# Mutating a minibinder against the RNA polymerase subunit RPABC1

The target was RPABC1, a subunit of DNA-directed RNA polymerases I, II and III, from Mesangiospermae.

Target sequence: MASDGDNKRLFRVRRTVLQMLGDRGYSVKDEEIKMKLGNATNGIFVLQKALTGPARTEVAQSKKYHLEVFQEGELLVNITEHHLVPKHELLSDEEKKELLQKYTAHETQLPRIQLTDPVARYYGMKRGQVVKITRQSEVAGEYVTYRYVM

Starting minibinder: DDDDEKYKIERASFLFLGDNGVVYVVLEARLEPDGKVKEKEIDKKIKKLLKKAIKIMDKSNEKN

The two are predicted to dock like this:
Amino acid sequence: MASDGDNKRLFRVRRTVLQMLGDRGYSVKDEEIKMKLGNATNGIFVLQKALTGPARTEVAQSKKYHLEVFQEGELLVNITEHHLVPKHELLSDEEKKELLQKYTAHETQLPRIQLTDPVARYYGMKRGQVVKITRQSEVAGEYVTYRYVM
Amino acid sequence: DDDDEKYKIERASFLFLGDNGVVYVVLEARLEPDGKVKEKEIDKKIKKLLKKAIKIMDKSNEKN
């Protein structure tokens, strides 16, 4: 039978999922969802245990859909709420183009963030995107950097 | 000390992220290790759950 600890765990995981989807720009309802999706090319699979290597490979080989997999344990807390994690904002394709033109730069000149980075995973970052990172500094106040997702 | 040999998946959720919103699909699988069930057999069950989720997504897109 489900315990109080298991129910608390499920609540925390669901809260993080809802926060994550909201931060990605999705409108999410807690109730039964019967609306039509439109074009659905992204999916998230949430598992109690980590995938093994072969199953992980099968997910990564999907060409038709962008599939993400999270373990429940990594969703018990929202990592973006940690005080040491700065604000991350994905740039649109238009914003990325404007940034690179403004600085007369190639995307390969930007420092990188790995797809495996927990923040990259939280936002569902895709290879080729650029993320804006805003930090607070006692000396400089607000300070902004950009990273290329790969 | 059992966590280094096998794992089981009791619950899986799949969320379709569409242009019009999010649809939840809950896929529950209870993967109890038979005392002789190997990691490879557990992996097959996980793959089956993933393929089922993909088929649901395919069907959802065809209705649109």

All structures and outcomes here were computed from predicted interfaces, not measured.

## Trial 1: R11L, S13M, Y24I

The variant carrying R11L, S13M and Y24I was predicted to bind about as well as the starting design, which remained the template, the best design so far. In the binder's first strand, L11 gave up a salt bridge to target E72, while M13 added packing against target R14 and V46. Both positions kept backbone hydrogen bonds, to target Q48 and V46 respectively, which may have cushioned the changes. Binder position 24 made little contact either way.

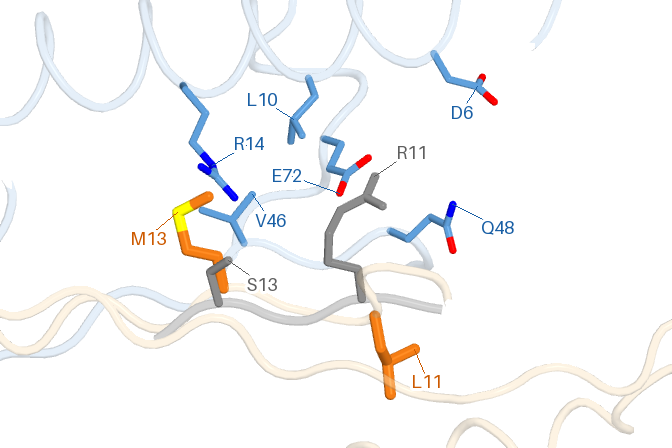
R11L and S13M near target R14, V46, Q48 and E72, with old side chains gray, new ones orange and target residues blue. Dashes in these pictures mark polar contacts in a single prediction; the text goes by what most predictions agree on, which may be fewer bonds.

## Trial 2: E39F, L50A

The predicted outcome of E39F and L50A was a loss, and the variant could not be placed reliably on the target. In the binder's second helix, E39 had only grazed target T52, but L50 had rested against target F45 and V59. Shrinking that hydrophobic side chain to alanine was the likelier cause, though it was not tested alone.

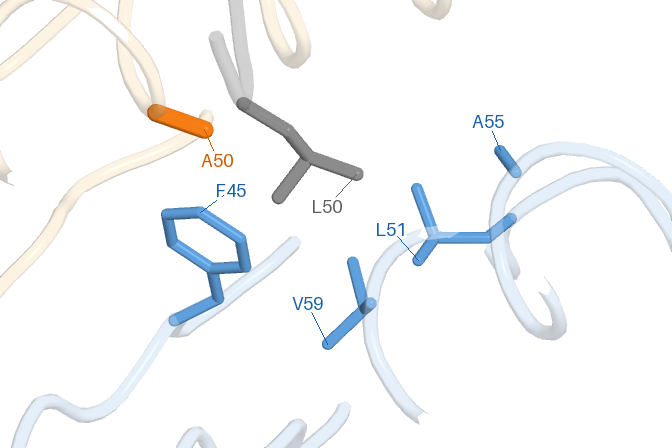
L50A beside target F45, L51, A55 and V59.

## Trial 3: K8E, E10Y, N61P

K8E, E10Y and N61P together were probably neutral for predicted binding, so the template stayed. Binder P61 lost the asparagine's hydrogen bonds to target Y65 and the A40 backbone. Binder Y10 gained packing on target Q48 and K49 and a hydrogen bond to the K49 backbone, possibly offsetting that loss. Binder position 8 was peripheral throughout.

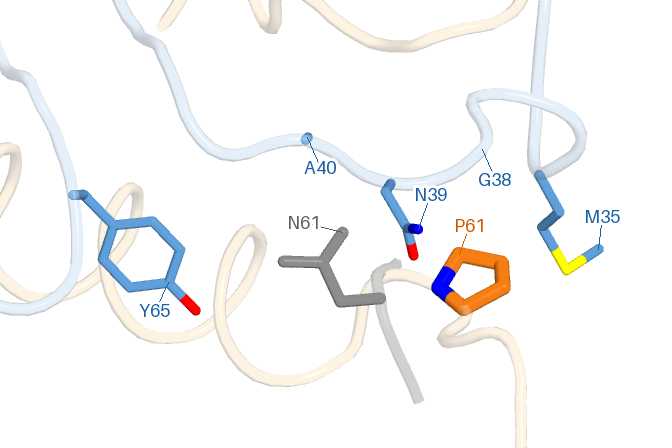
N61P near target G38, N39, A40 and Y65.

## Trial 4: D43E, N61D

With D43E and N61D in place, predicted binding was weaker than the template's, and no dependable complex emerged. Binder D43 had hydrogen-bonded to target T52, which glutamate could in principle also do. Aspartate at binder position 61, however, could not donate a hydrogen bond as asparagine can. Since proline had been tolerated there, an unwelcome negative charge seemed a better explanation than lost bonds alone.

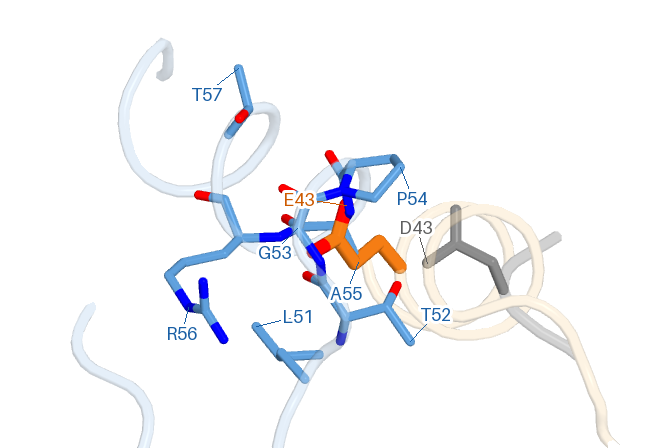
D43E near target L51, T52 and A55, with the variant overlaid on the template's pose.

## Trial 5: R11N, F16N, D43P

According to the predictions, R11N, F16N and D43P probably lowered affinity, leaving the binder's position uncertain. They removed the arginine that paired with target E72, a ring that lay against target L37, and the side chain that bonded to target T52. Proline may also have disturbed the binder's second helix. The causes could not be separated.

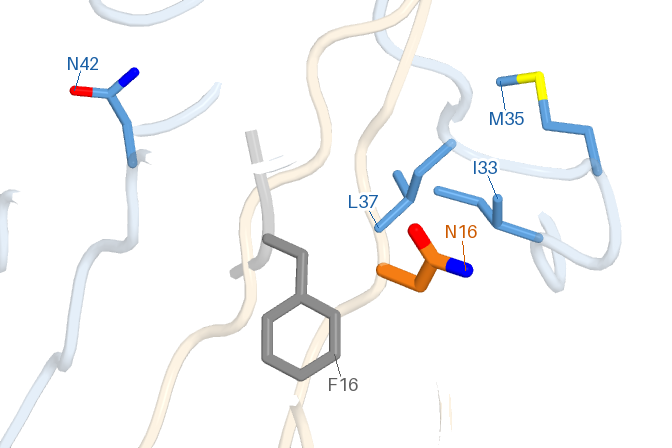
F16N near target I33, M35 and L37, with the variant superimposed on the template's pose.

## Trial 6: E10I, S13G, D19T

E10I, S13G and D19T rendered the binder neither more nor less potent in the prediction, and were not kept. Binder G13 still hydrogen-bonded to the backbone of target V46, showing that this link needed no side chain. In the loop between the binder's strands, T19 kept a bond to the target N39 backbone but lost the one to L37. Binder I10, like the glutamate, only brushed target Q48.

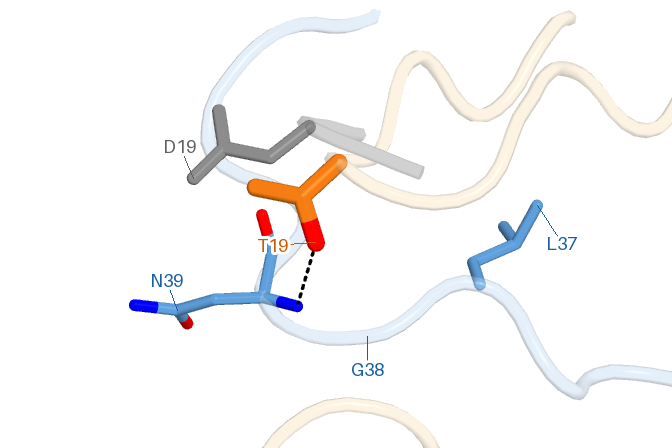
D19T beside target L37, G38 and N39.

## Trial 7: G21W, I46M, D58W

The G21W, I46M, D58W variant behaved as a compromised binder in the modelling, with no trustworthy placement. Binder G21 had sat near target S27 and L37, where tryptophan may not have fitted, and binder I46 had leaned on target L51. D58W also removed a salt bridge to target K64 and a side chain that hydrogen-bonded to target Y65. Any of these could have contributed.

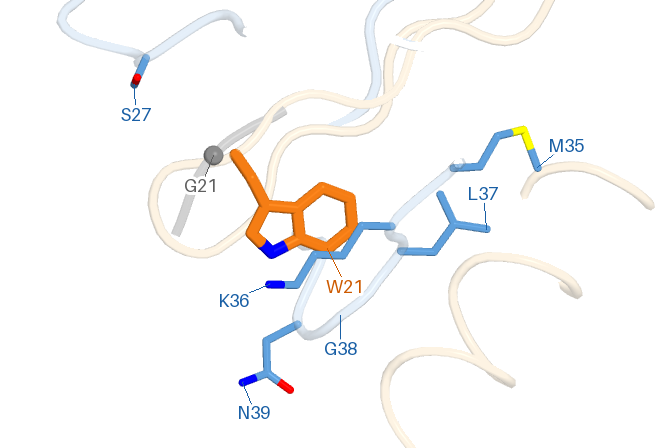
G21W near target S27, K36 and L37.

## Trial 8: F14W, V22A, D58I

For F14W, V22A and D58I, the computed outcome was a loss, with the binding mode unresolved. Binder F14 had covered target strand residues G43, I44 and F45, perhaps leaving no room for a larger ring. Alanine offered less hydrophobic surface than binder V22 had presented to target L21 and Y26, and isoleucine could not pair with target K64.

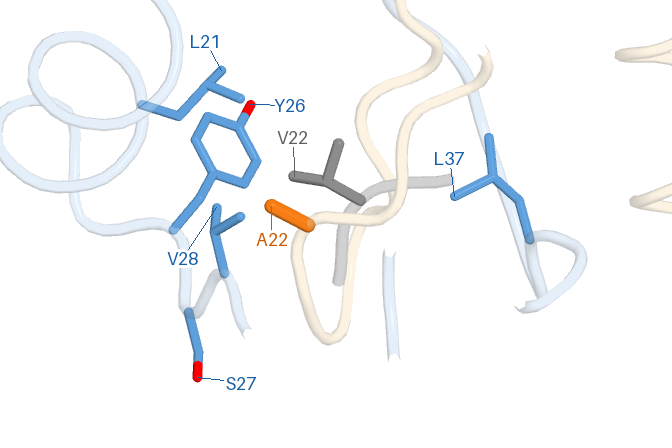
V22A near target L21, Y26 and V28.

## Trial 9: Y7A, G18W, D58E

Y7A, G18W and D58E probably made a worse binder, one the prediction could not position with confidence. Binder Y7 had lain against target K49. D58E preserved the charge facing target K64 but lengthened its reach. Binder G18 had sat close to target Y26, L37, N39 and A40, so crowding by tryptophan was a plausible but unproven cause.

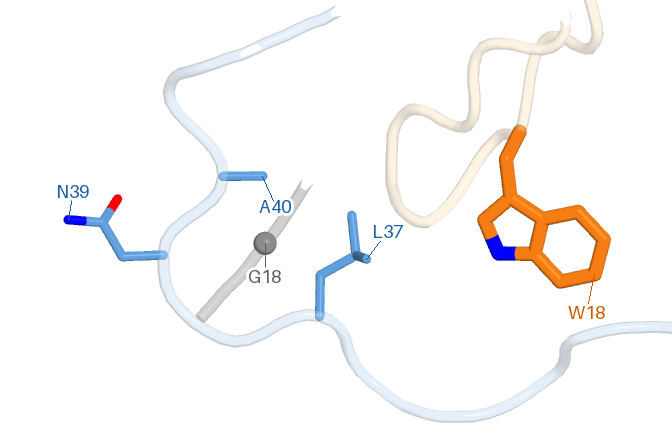
G18W near target L37, N39 and A40, with the variant laid over the template's pose.

## Trial 10: E10L, V22F, A53G

With E10L, V22F and A53G in place, predicted binding was stronger, and this variant became the template. On the binder's second strand, valine had touched target L21 and Y26, whereas F22 also reached L18 and V28. Fuller coverage of this hydrophobic patch may have helped, as binder L10 and G53 made little or no contact. The binder also shifted on the target, though, and no mutation was tested alone.

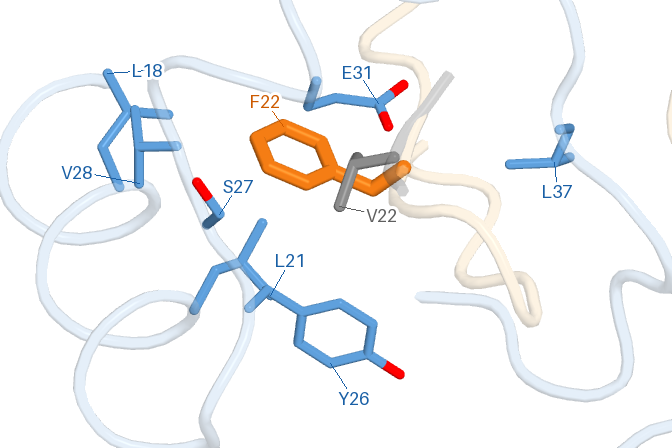
V22F among target L18, L21, Y26 and V28.

## Trial 11: L15V, S60N

The modelling suggested that L15V and S60N greatly boosted affinity, and both were carried forward. Binder V15 kept its backbone bond to target I44 but lost the leucine's packing on target V17, L21 and I44. Near the end of the second helix, binder N60 gained a hydrogen bond to the target G38 backbone, and binder M57 settled against target T41 and N42. Valine's preference for strands may have helped too, but the contacts did not fully explain so large a gain.

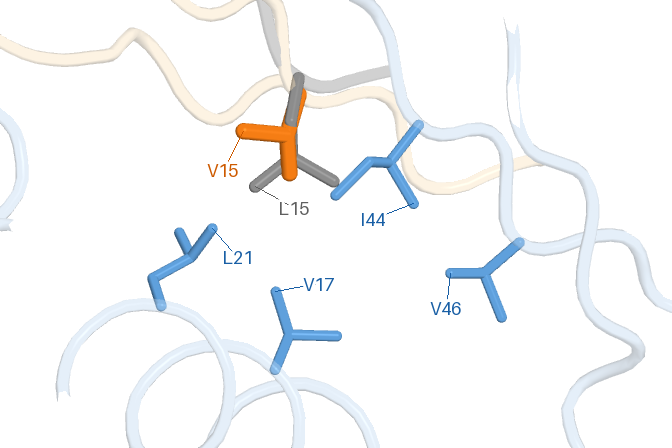
L15V near target V17, L21, I44 and V46.

## Trial 12: F22Y, Y24E, K47L

F22Y, Y24E and K47L rendered the binder less potent in the prediction. Binder Y22 no longer touched target L18, and its hydroxyl may have suited the hydrophobic patch poorly. Binder E24 lost the tyrosine's packing on target R14 and V17. Binder L47 added contact with target P54, but the set as a whole was dropped.

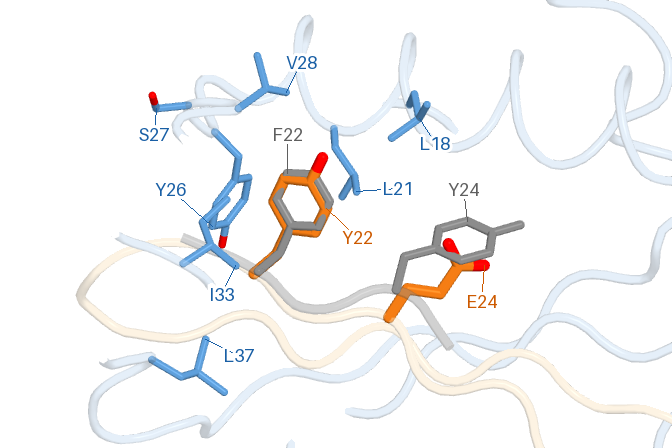
F22Y and Y24E with target L18, L21, Y26 and V28.

## Trial 13: R11Q, S13Y, I42D

The R11Q, S13Y, I42D variant was modelled as a severely compromised binder with no reliable bound position. Glutamine could not form the salt bridge to target E72, although trial 1 had tolerated that loss. Tyrosine may have been too bulky beside target V46, and aspartate replaced the binder isoleucine that had packed against target K49. Which mattered most was unclear.

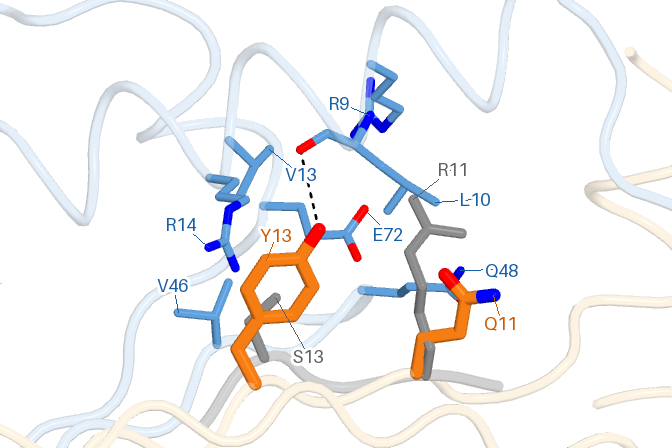
R11Q and S13Y near target L10, R14, V46, Q48 and E72.

## Trial 14: F16M, D43E, L50I

The predicted outcome of F16M, D43E and L50I was an improvement, giving a new template. Binder M16 kept contact with target L37 and added A40, while binder I50 kept target F45 and added L51. Binder E43 hydrogen-bonded to target T52, which the shorter aspartate had only grazed in the previous template. The credit could not be divided, but the result pointed toward N61D as the problem in trial 4.

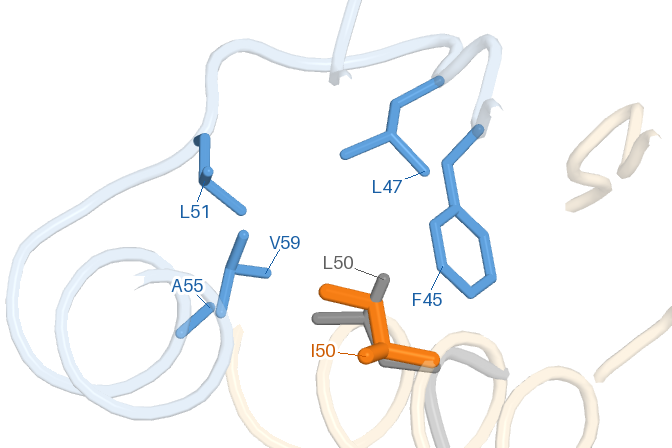
L50I near target F45, L47 and L51.

## Trial 15: S13L, Y24E, K47L

S13L, Y24E and K47L amounted to a probably neutral change in predicted binding, and were not adopted. Binder L13 reached target V17, binder E24 formed a salt bridge with target R14, and binder L47 lay against target P54, A55 and E58. Meanwhile, binder N20 lost its bond to the target K36 backbone, and binder M57 left target T41 and N42. Tolerance of Y24E and K47L here cast suspicion on F22Y in trial 12, although the templates differed.

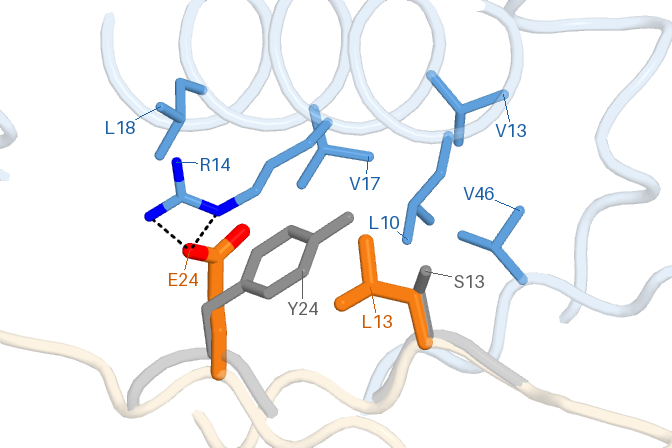
S13L and Y24E near target R14, V17 and V46.

## Trial 16: K51N, I54F, M57Y

With K51N, I54F and M57Y in place, predicted binding was far weaker, and no credible complex formed. Binder K51 had made no lasting contact. Binder I54, however, had fitted against target Y65 and L67, and binder M57 against target T41, N42, G43 and Y65. Aromatic rings on neighboring helical turns may have overfilled this space.

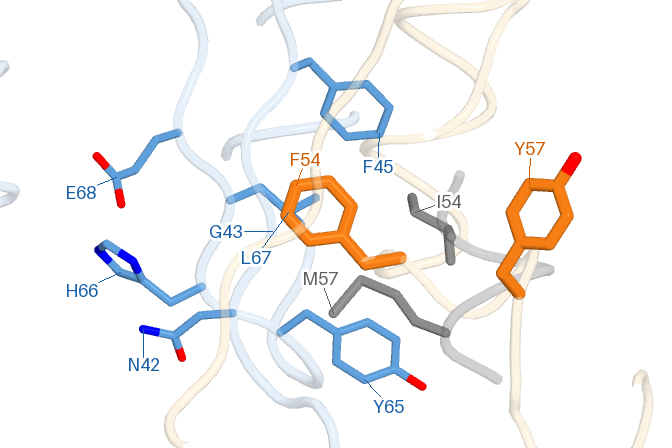
I54F and M57Y near target N42, G43, Y65 and L67, with the variant overlaid on the template's pose.

## Trial 17: F22V, N61A

By the prediction, F22V and N61A probably did not alter affinity, so the template stood. Binder V22 lost target L18 but held L21, Y26 and V28. Binder A61 gave up hydrogen bonds to target A40 and Y65, while binder D19 gained bonds to the target N39 backbone. Neither F22 nor N61 therefore appeared essential, a caution against crediting trial 10 to phenylalanine alone.

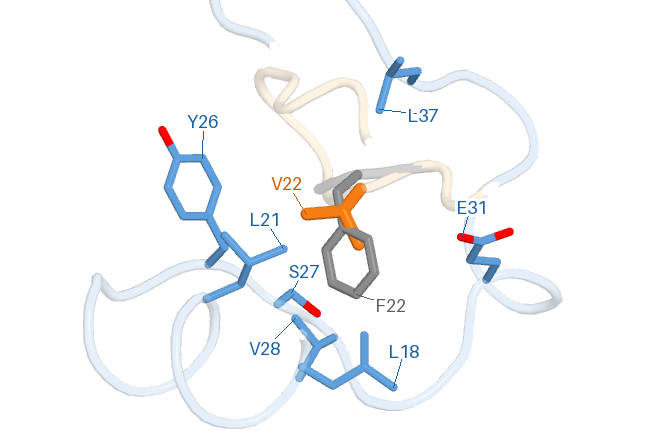
F22V among target L18, L21, Y26 and V28.

## Trial 18: R11M, F22H, Y24L

R11M, F22H and Y24L rendered the binder far less potent in the prediction, and it moved on the target. Binder M11 lost the salt bridges to target D6 and E72 and the backbone bond to Q48. The more polar binder H22 left the hydrophobic patch for target M35, and binder L24 lost target R14 and V17. Weakening both strands together probably loosened their hold.

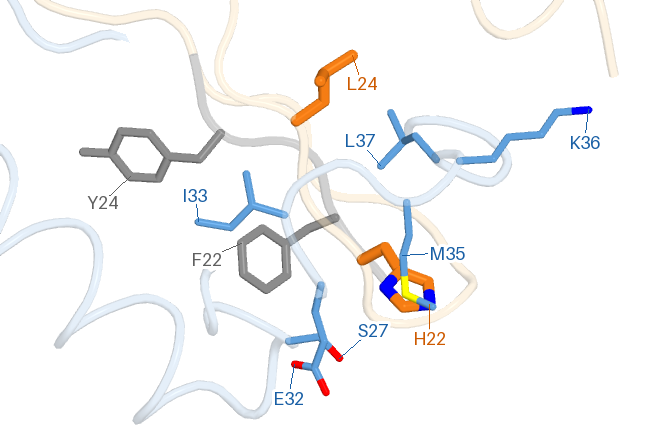
F22H and Y24L near target I33, M35 and L37, with the template superimposed on the new pose.

## Trial 19: F22I, E43L, D58W

The F22I, E43L, D58W variant was computed to be a much poorer binder and could not be placed with any certainty. Since valine had been tolerated at binder position 22, isoleucine seemed the least likely cause. The other mutations removed the acidic side chains that engaged target T52, K64 and Y65, and probably cost more.

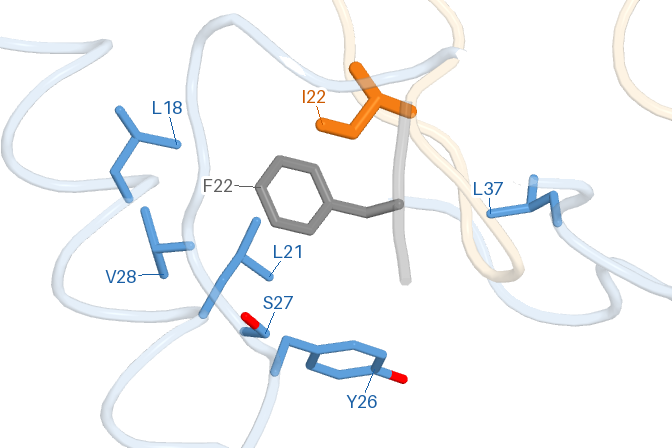
F22I near target L18, L21, Y26 and V28, with the variant laid over the template's pose.

## What the predictions favor against RPABC1

The best design came from trial 14 and carried E10L, L15V, F16M, V22F, D43E, L50I, A53G and S60N. It was predicted to bind far better than the starting design, with a confidently modelled interface.

Final minibinder: DDDDEKYKILRASFVMLGDNGFVYVVLEARLEPDGKVKEKEIEKKIKKLIKKGIKIMDKNNEKN

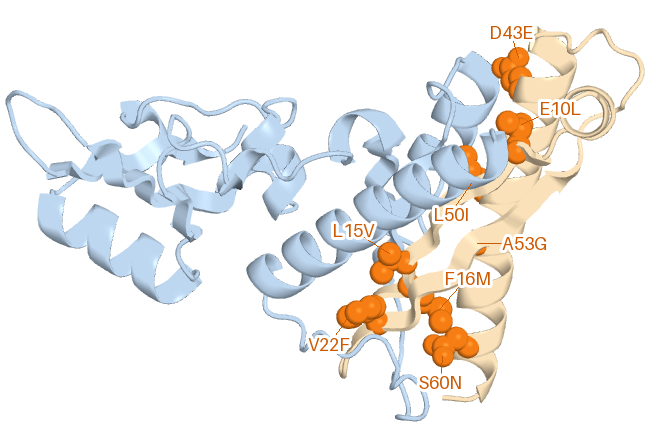
The final complex, with the target pale blue, the binder pale orange and side chains that differ from the start as orange spheres.

The predictions favored a binder strand running along the target's own, with backbone bonds from binder positions 13, 15 and 17 to target V46, I44 and N42. Binder position 13 accepted serine, glycine, methionine or leucine. The best design used V15, with hydrophobic F14, M16 and L17 against target F45, L37 and Y26 respectively. Binder position 22 suited phenylalanine or valine, facing target L21, Y26 and V28.

On the binder's second helix, the favored pattern was leucine or isoleucine at 50 against target F45, with I54 and M57 against target Y65. Polar contacts flanked these: binder E43 to target T52, binder N60 to the target G38 backbone, and binder D58 to target K64 and Y65. Every variant that replaced D58 fared worse, whereas binder R11 and N61 could be replaced in some combinations.

Because mutations always came in groups, the warnings are inferences. The predictions argued against tryptophan at binder glycines 18 and 21, tyrosine or histidine at 22, alanine at 50, aromatic rings at 54 and 57 together, and aspartate at 61.